Side-chain swaps in a minibinder against a Pseudomonas TIGR02444 family protein

Target, a TIGR02444 family protein from Pseudomonas (possibly one domain of it): MNELQQVEAGVMLRRFAEGVYEQPGVEPLLLDLQDNHGCDVLLLLYACWLGQRREAASFSRWEAIVDWHWPWQAQVVTPLRTARRFLKGREDSADLYVKVKGCELEAELLQLERLASHDRGEALDIRRDDSVEEQLAACCDAQGIELSAALRGRLDRLAVLAAPL

Starting binder: DRLAARNRAMLQTRVDNLLDTADDRISELRARLRRDGDDSEDADEIRAEIARLRAQEGRLEALRAIIDSADPEQLAELYAGEAVFRAALR

In silico complex, binder last:
Amino acid sequence: MNELQQVEAGVMLRRFAEGVYEQPGVEPLLLDLQDNHGCDVLLLLYACWLGQRREAASFSRWEAIVDWHWPWQAQVVTPLRTARRFLKGREDSADLYVKVKGCELEAELLQLERLASHDRGEALDIRRDDSVEEQLAACCDAQGIELSAALRGRLDRLAVLAAPL
Amino acid sequence: DRLAARNRAMLQTRVDNLLDTADDRISELRARLRRDGDDSEDADEIRAEIARLRAQEGRLEALRAIIDSADPEQLAELYAGEAVFRAALR
Repeated sequence: MNELQQVEAGVMLRRFAEGVYEQPGVEPLLLDLQDNHGCDVLLLLYACWLGQRREAASFSRWEAIVDWHWPWQAQVVTPLRTARRFLKGREDSADLYVKVKGCELEAELLQLERLASHDRGEALDIRRDDSVEEQLAACCDAQGIELSAALRGRLDRLAVLAAPL
Repeated sequence: DRLAARNRAMLQTRVDNLLDTADDRISELRARLRRDGDDSEDADEIRAEIARLRAQEGRLEALRAIIDSADPEQLAELYAGEAVFRAALR
């Protein structure tokens, strides 16, 4: 895939994720997965993307994605989030709060665009027989998250809500 | 070494997310008090919930400090367990 096709894939993935967040019920479910199960929401959205495209990612492919992703989370997103939390509710810095919140969101969306280019750069065996549910489970497994019945039920619900209308 | 850095970052992210959830809920409850007034039917319950959430934030910040200074073995134990998060969220 050439550079133009890589840019297009990144933009499409970003727009897909934005569209999923707009679906009723998705944001509270993602918060529940994040807070009560420790899931990385960006990686869950990518799993939805792969599964809807009927792309199968192996465990080793998911491990490589997780290993690539966490430094961005730790070095860019987390510091911005910490700053945003400190600034929240301080009337003398309300404009700065808004700007930092915007940077945090952009950092998350940019990482999603970068993920489309990064993951594609490896020679991976892609199969078109996996479901969204299977990719979500593989994603959580690679993050080191135990797949309880409660978690599986929530992932199945996410797969339904993330489907195009 | 690489695993320890990953475990720390993921644990830190999880605690920060939980702190954000508590902060957002406190902000919502404070807005209700302002709208409804200090003598509203629910005011005492709202203040009690705010106090509970602030205690929860205190426990989460203590957990964050432990994660920040943990060595690789401690990080692996924290990452594998749910008990510390369950205790902090009480």

All structures and outcomes described here come from computation, and none has been measured in the laboratory.

Mutant 1. The first swap changes binder leucine 89 to glutamine in helix 4, where the leucine has no lasting contact with the target. With this swap, the binder is predicted to bind more avidly, and the mutant becomes the incumbent, the design on which further swaps are made. Gln89 also stays clear of the target, but binder Arg2 gains a salt bridge to target Asp67, and binder Phe85 settles against target Asp35 and Asn36. The benefit therefore seems indirect, perhaps a small adjustment in how the helices sit.

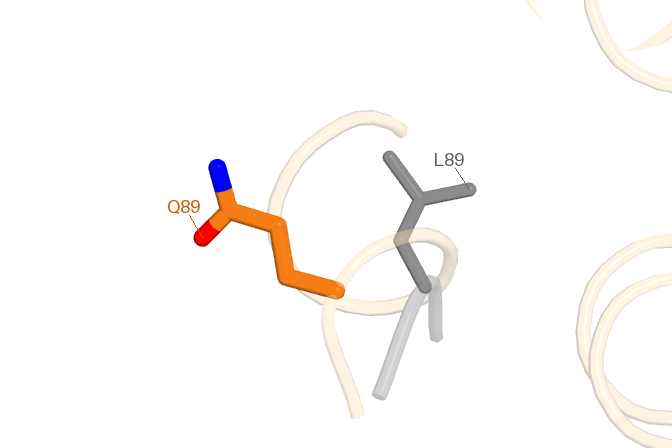
Binder leucine 89 to glutamine, with the old side chain gray and the new one orange; target residues, otherwise blue, are too distant to be drawn. Dashes in these pictures mark polar contacts in a single prediction; only those that persist from model to model count as bonds in the text.

Mutant 2. Two swaps fall in binder helix 1: alanine 5 to isoleucine and aspartate 20 to glutamine. Ala5 rests on target Trp70, while Asp20 forms salt bridges with target Arg81, Arg84 and Arg85 and lies near target Glu104. The pair is predicted to be highly unfavorable for binding, and the incumbent stays. No reliable bound arrangement emerges. Isoleucine may crowd the tryptophan, and neutral glutamine cannot balance the arginines' charge, but the two effects are not separated here.

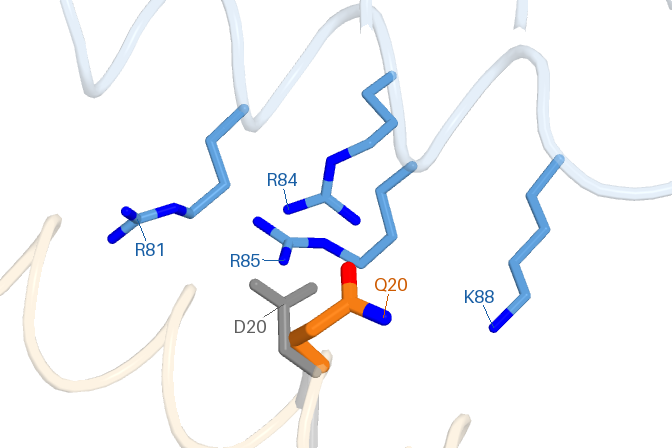
Binder aspartate 20 to glutamine, overlaid on the incumbent's pose beside target Arg81, Arg84, Arg85 and Lys88.

Mutant 3. This mutant changes binder arginine 2 to leucine and asparagine 17 to serine, both in helix 1. Arg2 pairs with target Asp67, and Asn17 lies against target Gln34 while hydrogen bonding to target Arg81. The result is a large loss of predicted affinity, and neither swap is kept. The binder can no longer be placed with confidence. Leucine lacks the charge for a salt bridge and serine may be too short to reach Arg81, so either could be responsible.

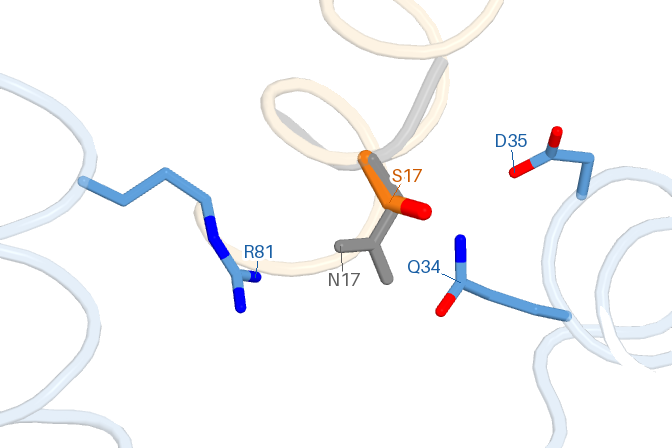
Binder asparagine 17 to serine, overlaid on the incumbent's pose beside target Gln34, Asp35 and Arg81.

Mutant 4. Binder alanine 9 goes to methionine in helix 1, and arginine 64 to tyrosine in helix 2. Ala9 sits against target Trp70, whereas Arg64 only grazes target Thr78 and Thr82. With these swaps, the binder is expected to bind far less avidly, so the incumbent stands. The modelled complex is too uncertain to show new contacts. A long methionine may not fit where a methyl group meets the tryptophan, although the tyrosine could also contribute.

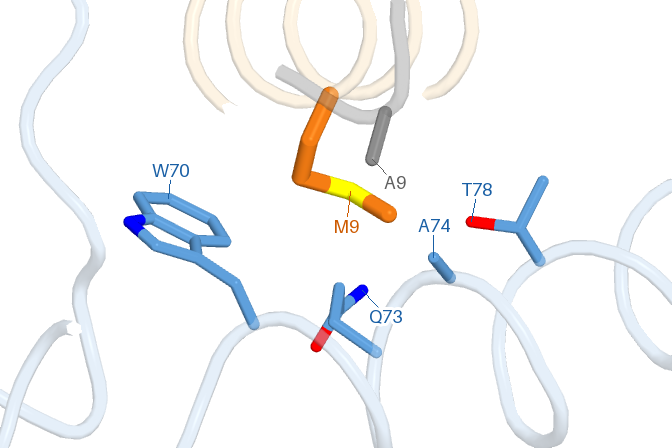
Binder alanine 9 to methionine, with target Trp70, Gln73, Ala74 and Thr78.

Mutant 5. In binder helix 1, arginine 6 changes to phenylalanine and leucine 18 to methionine. Arg6 lies on target Trp70 and hydrogen bonds to the backbone of target Ala142, and Leu18 touches target Asp35. The combination is computed to be strongly unfavorable for binding and is dropped. No dependable docking is found. Phenylalanine could in principle stack on tryptophan, but its ring cannot supply arginine's hydrogen bond. That is a plausible cause, with the methionine's share unknown.

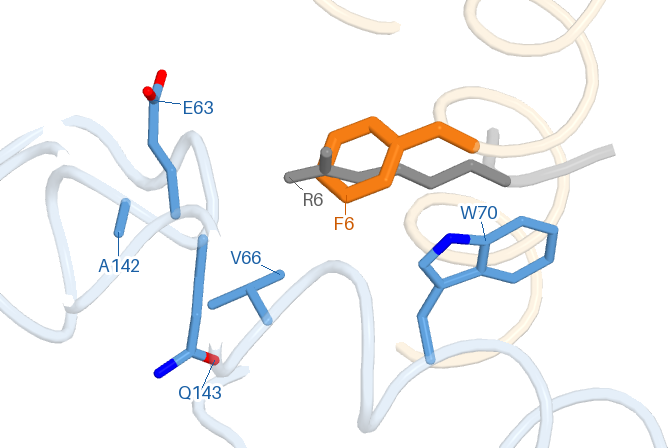
Binder arginine 6 to phenylalanine, with target Glu63, Val66, Trp70, Ala142 and Gln143.

Mutant 6. Here binder arginine 6 changes to lysine and phenylalanine 85 to methionine. Arg6 contacts target Trp70 and Ala142, while Phe85, in helix 4, covers the target stretch from Asp35 to Gly38. Predicted affinity falls steeply, and the incumbent is retained. The mutant has no well-defined position on the target. Lysine keeps the charge and methionine the hydrophobicity, yet each replaces a flat group with a flexible chain, which suggests that shape matters at one site or both.

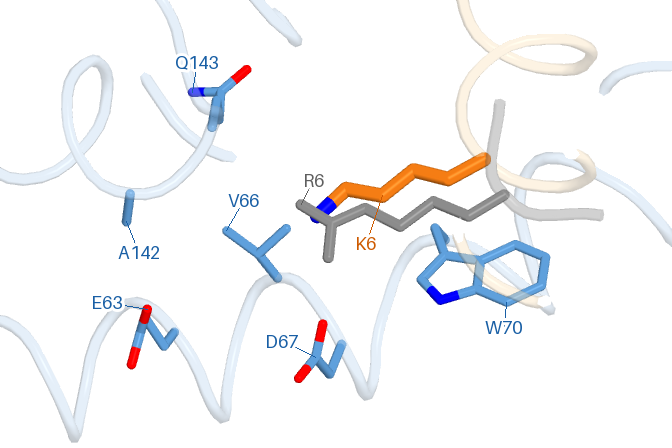
Binder arginine 6 to lysine, with target Glu63, Val66, Asp67, Trp70, Ala142 and Gln143.

Mutant 7. A single swap takes binder phenylalanine 85 to glutamine, replacing the ring that lies over target Asp35, Asn36, His37 and Gly38. With glutamine there, the binder is expected to bind much less avidly, and the swap is discarded. No trustworthy complex is obtained, and this time the effect belongs to position 85 alone. The broad aromatic face probably offers packing that glutamine cannot, and the methionine of mutant 6 may have the same shortcoming.

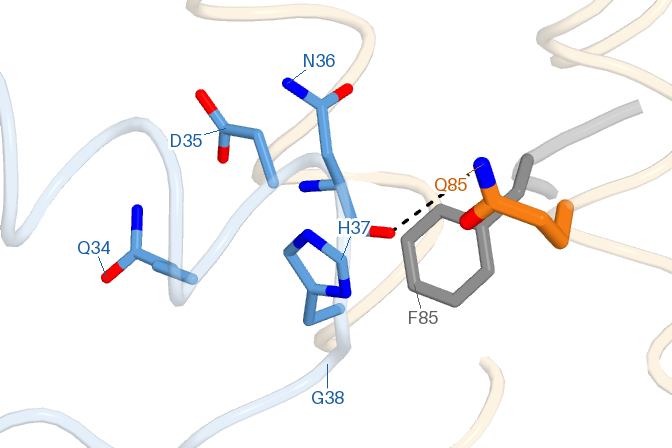
Binder phenylalanine 85 to glutamine, with target Gln34, Asp35, Asn36, His37 and Gly38.

Mutant 8. Binder alanine 5, which rests on target Trp70, changes to valine. This swap is predicted to be very unfavorable for binding, and alanine stays. The binder's placement is again unreliable. Valine branches close to the backbone and suits a helix less well than alanine, so crowding or local helix strain is a reasonable inference. The same reasoning fits the isoleucine in mutant 2, whose result therefore says little about binder Asp20.

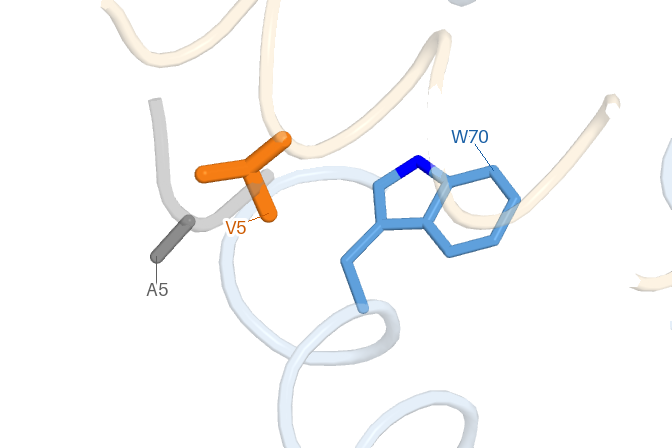
Binder alanine 5 to valine, with target Trp70.

Mutant 9. The swaps are binder leucine 18 to isoleucine in helix 1 and tyrosine 79 to methionine in helix 3. Leu18 touches target Asp35, and Tyr79 hydrogen bonds to the backbone of target Gln143. The mutant shows a gain in predicted affinity and becomes the incumbent. Ile18 still meets Asp35, Met79 makes no persistent target contact, and binder Asp20 stops leaning on target Arg81. These contacts do not explain the gain, and neither swap can be credited alone, but the tyrosine's hydrogen bond appears dispensable.

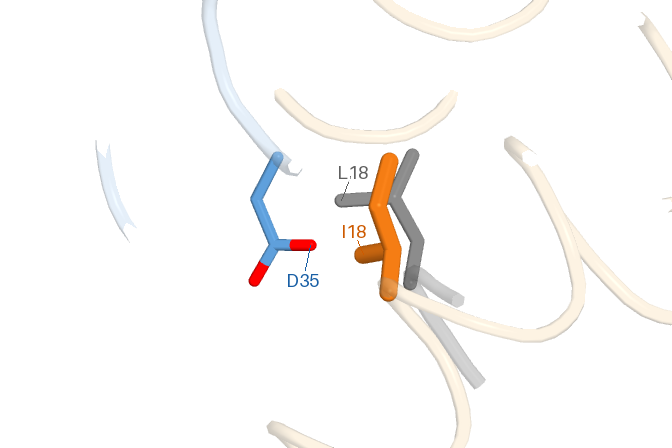
Binder leucine 18 to isoleucine, with target Asp35.

Mutant 10. Binder glutamate 82, a helix 4 residue with no regular partner on the target, changes to aspartate. With the shorter acid, the binder is predicted to bind far less avidly, and the incumbent holds. No bound geometry can be assigned confidently, and the contacts offer no explanation. Aspartate is a poorer helix former than glutamate, so it might disturb the helix that carries binder Phe85.

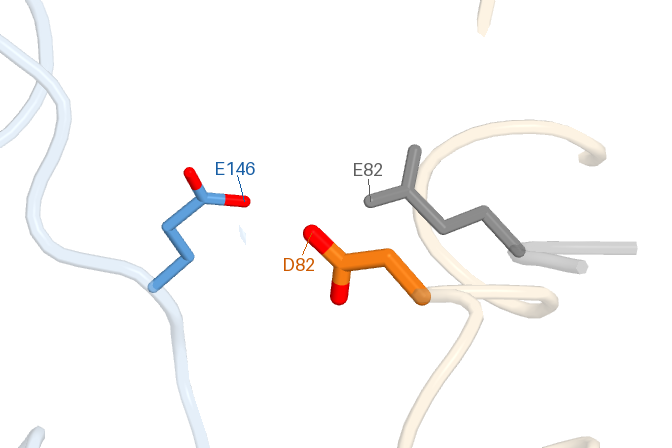
Binder glutamate 82 to aspartate, with target Glu146.

Mutant 11. Binder threonine 21 changes to serine in helix 1, and glutamine 89 returns to leucine. Thr21 hydrogen bonds to target Asp35, while Gln89 has no settled contact. Together the swaps are computed to be markedly unfavorable for binding, and both are set aside. Ser21 keeps the hydrogen bond, and Leu89 just brushes target Asn36. Binder Arg6 and Met10 pick up target Asp67 and Gln143, respectively, but binder Arg2 leaves target Asp67 and Trp70, and binder Phe85 leaves Asn36. This partly undoes the changes of mutant 1, pointing toward position 89 without clearing the serine.

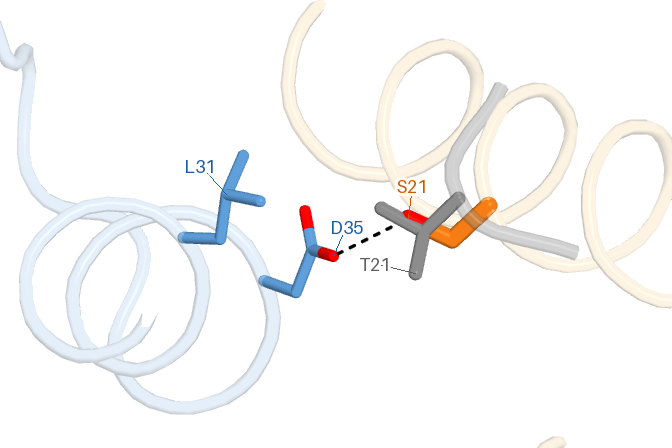
Binder threonine 21 to serine, with target Leu31 and Asp35.

Mutant 12. In helix 1, binder aspartate 16 changes to valine. The aspartate makes only glancing contact with target Arg81 and Arg85. Predicted affinity rises, and this mutant takes over as the incumbent. Val16 nestles against target Thr78 and Arg81, and binder Thr13 gains a hydrogen bond to Thr78. Binder Asp20 trades its salt bridge with Arg85 for packing, binder Arg64 comes near that same positive charge, and binder Ala9 parts from target Ala74. Nonpolar contact with the threonine and the arginine's hydrocarbon stem seems to be worth more than a poorly engaged negative charge.

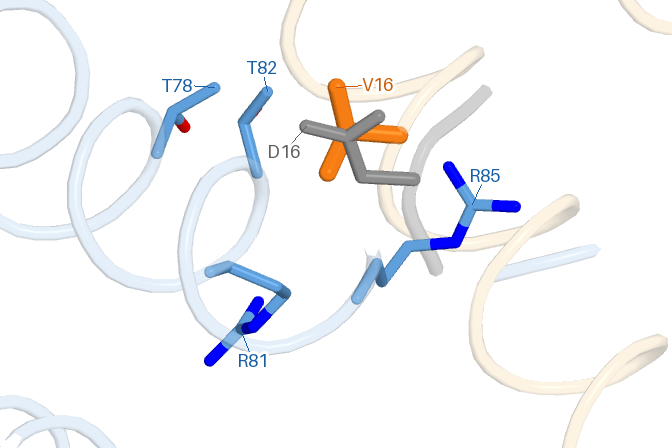
Binder aspartate 16 to valine, with target Thr78, Arg81, Thr82 and Arg85.

Mutant 13. This mutant combines binder arginine 2 to leucine with leucine 19 to tyrosine, both in helix 1. Arg2 holds target Asp67 by a salt bridge and a backbone hydrogen bond and also lies on target Trp70; Leu19 rests against target Arg85. With these swaps, the binder is expected to bind much less avidly, and the incumbent remains. Tyr19 preserves the contact with Arg85, but Leu2 loses hold of the target. Among other shifts, binder Arg6 pairs with Asp67 and binder Glu61 loses its salt bridge to Arg85. Removal of Arg2, shared with mutant 3, is the likelier cause, though neither mutant isolates it.

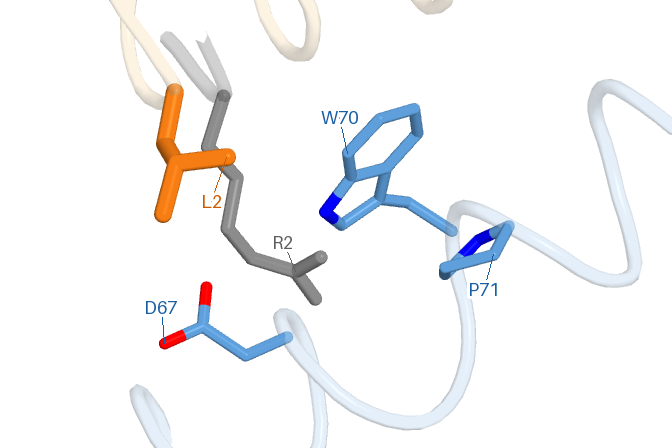
Binder arginine 2 to leucine, with target Asp67, Trp70 and Pro71.

Mutant 14. Binder arginine 54, in helix 2 and without a stable target contact, changes to glutamine. The swap is predicted to be roughly neutral for binding, so the incumbent keeps its arginine. Gln54 does not engage the target either. The charge at this position probably matters little to the interface.

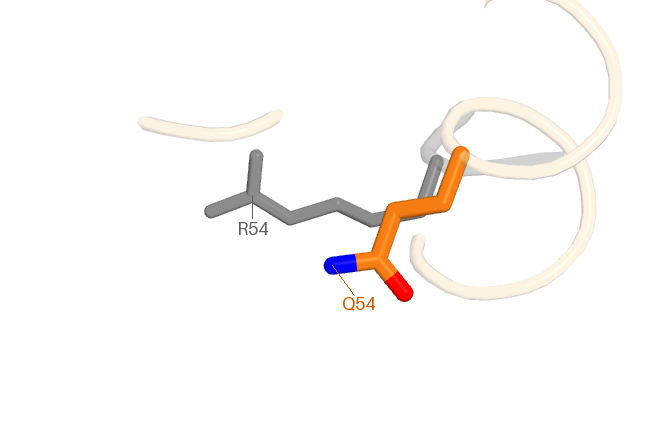
Binder arginine 54 to glutamine, with no target residue near enough to be drawn.

Mutant 15. Binder asparagine 7 changes to arginine in helix 1, and valine 84 to alanine in helix 4. Neither original residue has a sustained target contact. The pair yields a gain in predicted affinity and passes into the incumbent. The new side chains also stay off the target. Binder Arg6, however, gives up the backbone of target Ala142 to lie on target Val66 and pair with target Asp67, and binder Met10 reaches target Gln143. Binder Glu82 is no longer close to the like charge of target Glu146, while binder Glu61 loses its salt bridge to target Arg85. A subtle reseating of the helices may be responsible, driven by either swap or both.

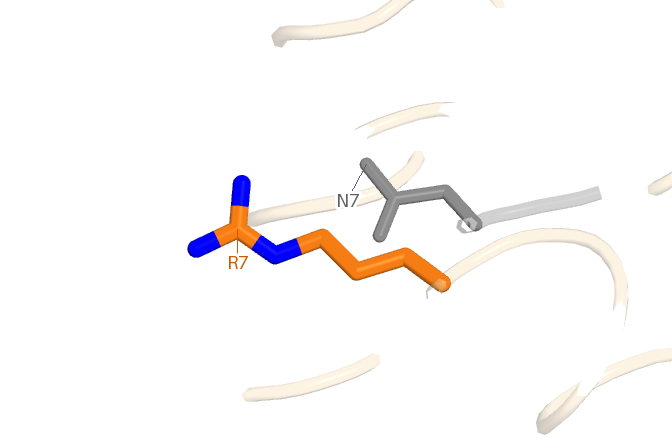
Binder asparagine 7 to arginine, with no target residue near enough to be drawn.

Mutant 16. Binder valine 16, which sits against target Thr78 and Arg81, goes back to aspartate. With this swap, the binder is predicted to bind less avidly, and valine is kept. Asp16 touches Arg81 but not Thr78, and binder Thr13 loses its hydrogen bond to Thr78. Binder Asp20 regains its salt bridge to target Arg85, binder Ala9 meets target Trp70, and target Lys88 switches from binder Asp24 to Asp23. The restored charge pairing apparently fails to compensate, which supports the inference from mutant 12 that packing around Thr78 matters.

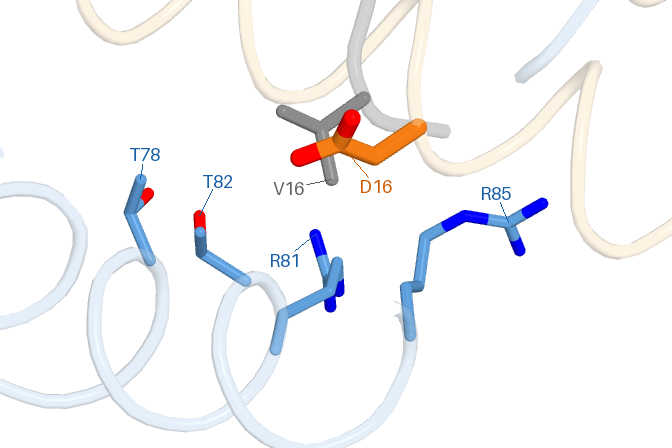
Binder valine 16 to aspartate, with target Thr78, Arg81, Thr82 and Arg85.

Mutant 17. In helix 1, binder arginine 14 changes to leucine. Arg14 hydrogen bonds to the backbone of target Asp35 and Asn36 and lies along target His37 and Gly38. Predicted affinity drops sharply, and the incumbent is unchanged. Leu14 merely rests on Asp35. Binder Thr13 and Asp20 gain packing on target Gln73 and Arg81, respectively, but binder Arg6 loses target Val66, and binder Met10 loses target Gln143 and Ile145. Arginine probably anchors the binder to exposed carbonyls at the end of a target helix, which a leucine side chain cannot do.

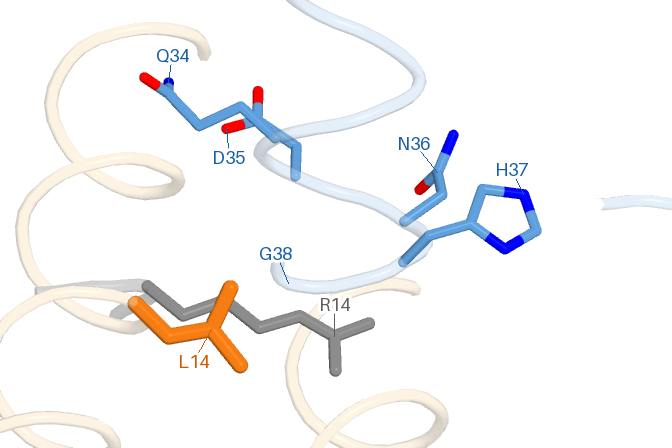
Binder arginine 14 to leucine, with target Gln34, Asp35, Asn36, His37 and Gly38.

The best design overall is mutant 15, which has a confidently modelled interface and is predicted to bind far better than the starting binder. It carries asparagine 7 to arginine, aspartate 16 to valine, leucine 18 to isoleucine, tyrosine 79 to methionine, valine 84 to alanine and leucine 89 to glutamine.

Final binder: DRLAARRRAMLQTRVVNILDTADDRISELRARLRRDGDDSEDADEIRAEIARLRAQEGRLEALRAIIDSADPEQLAELMAGEAAFRAAQR

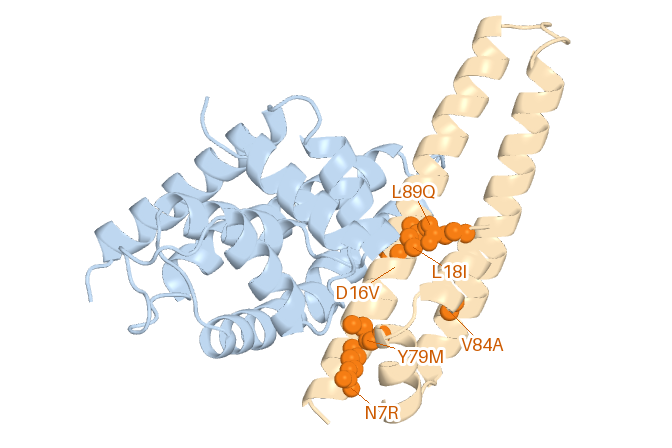
The final complex, with the target pale blue, the binder pale orange and the side chains that differ from the start as orange spheres.

The predictions favor a binder whose helix 1 carries the interface. At its beginning, Arg2 and Arg6 pair with target Asp67, while binder Arg6, Met10 and Thr13 surround target Trp70. Alanine is preferred at binder position 5, and possibly at 9. In the middle, binder Arg14 donates hydrogen bonds to the target backbone, and binder Thr13, Asn17 and Thr21 bond to target Thr78, Arg81 and Asp35, respectively. Nonpolar side chains supply packing at binder positions 16, 18 and 19, with the clearest evidence for valine at 16. Farther along, binder Asp20, Asp23 and Asp24 meet target Arg84, Arg85 and Lys88.

The predictions disfavor branching at binder position 5, an acid at 16, leucine at 14 and probably the loss of Arg2. In helix 4 they favor Glu82 over aspartate, Phe85 over glutamine and Gln89 over leucine, although none of these holds a steady target contact in the final model. Even a conservative swap outside the main contact surface should therefore not be assumed harmless.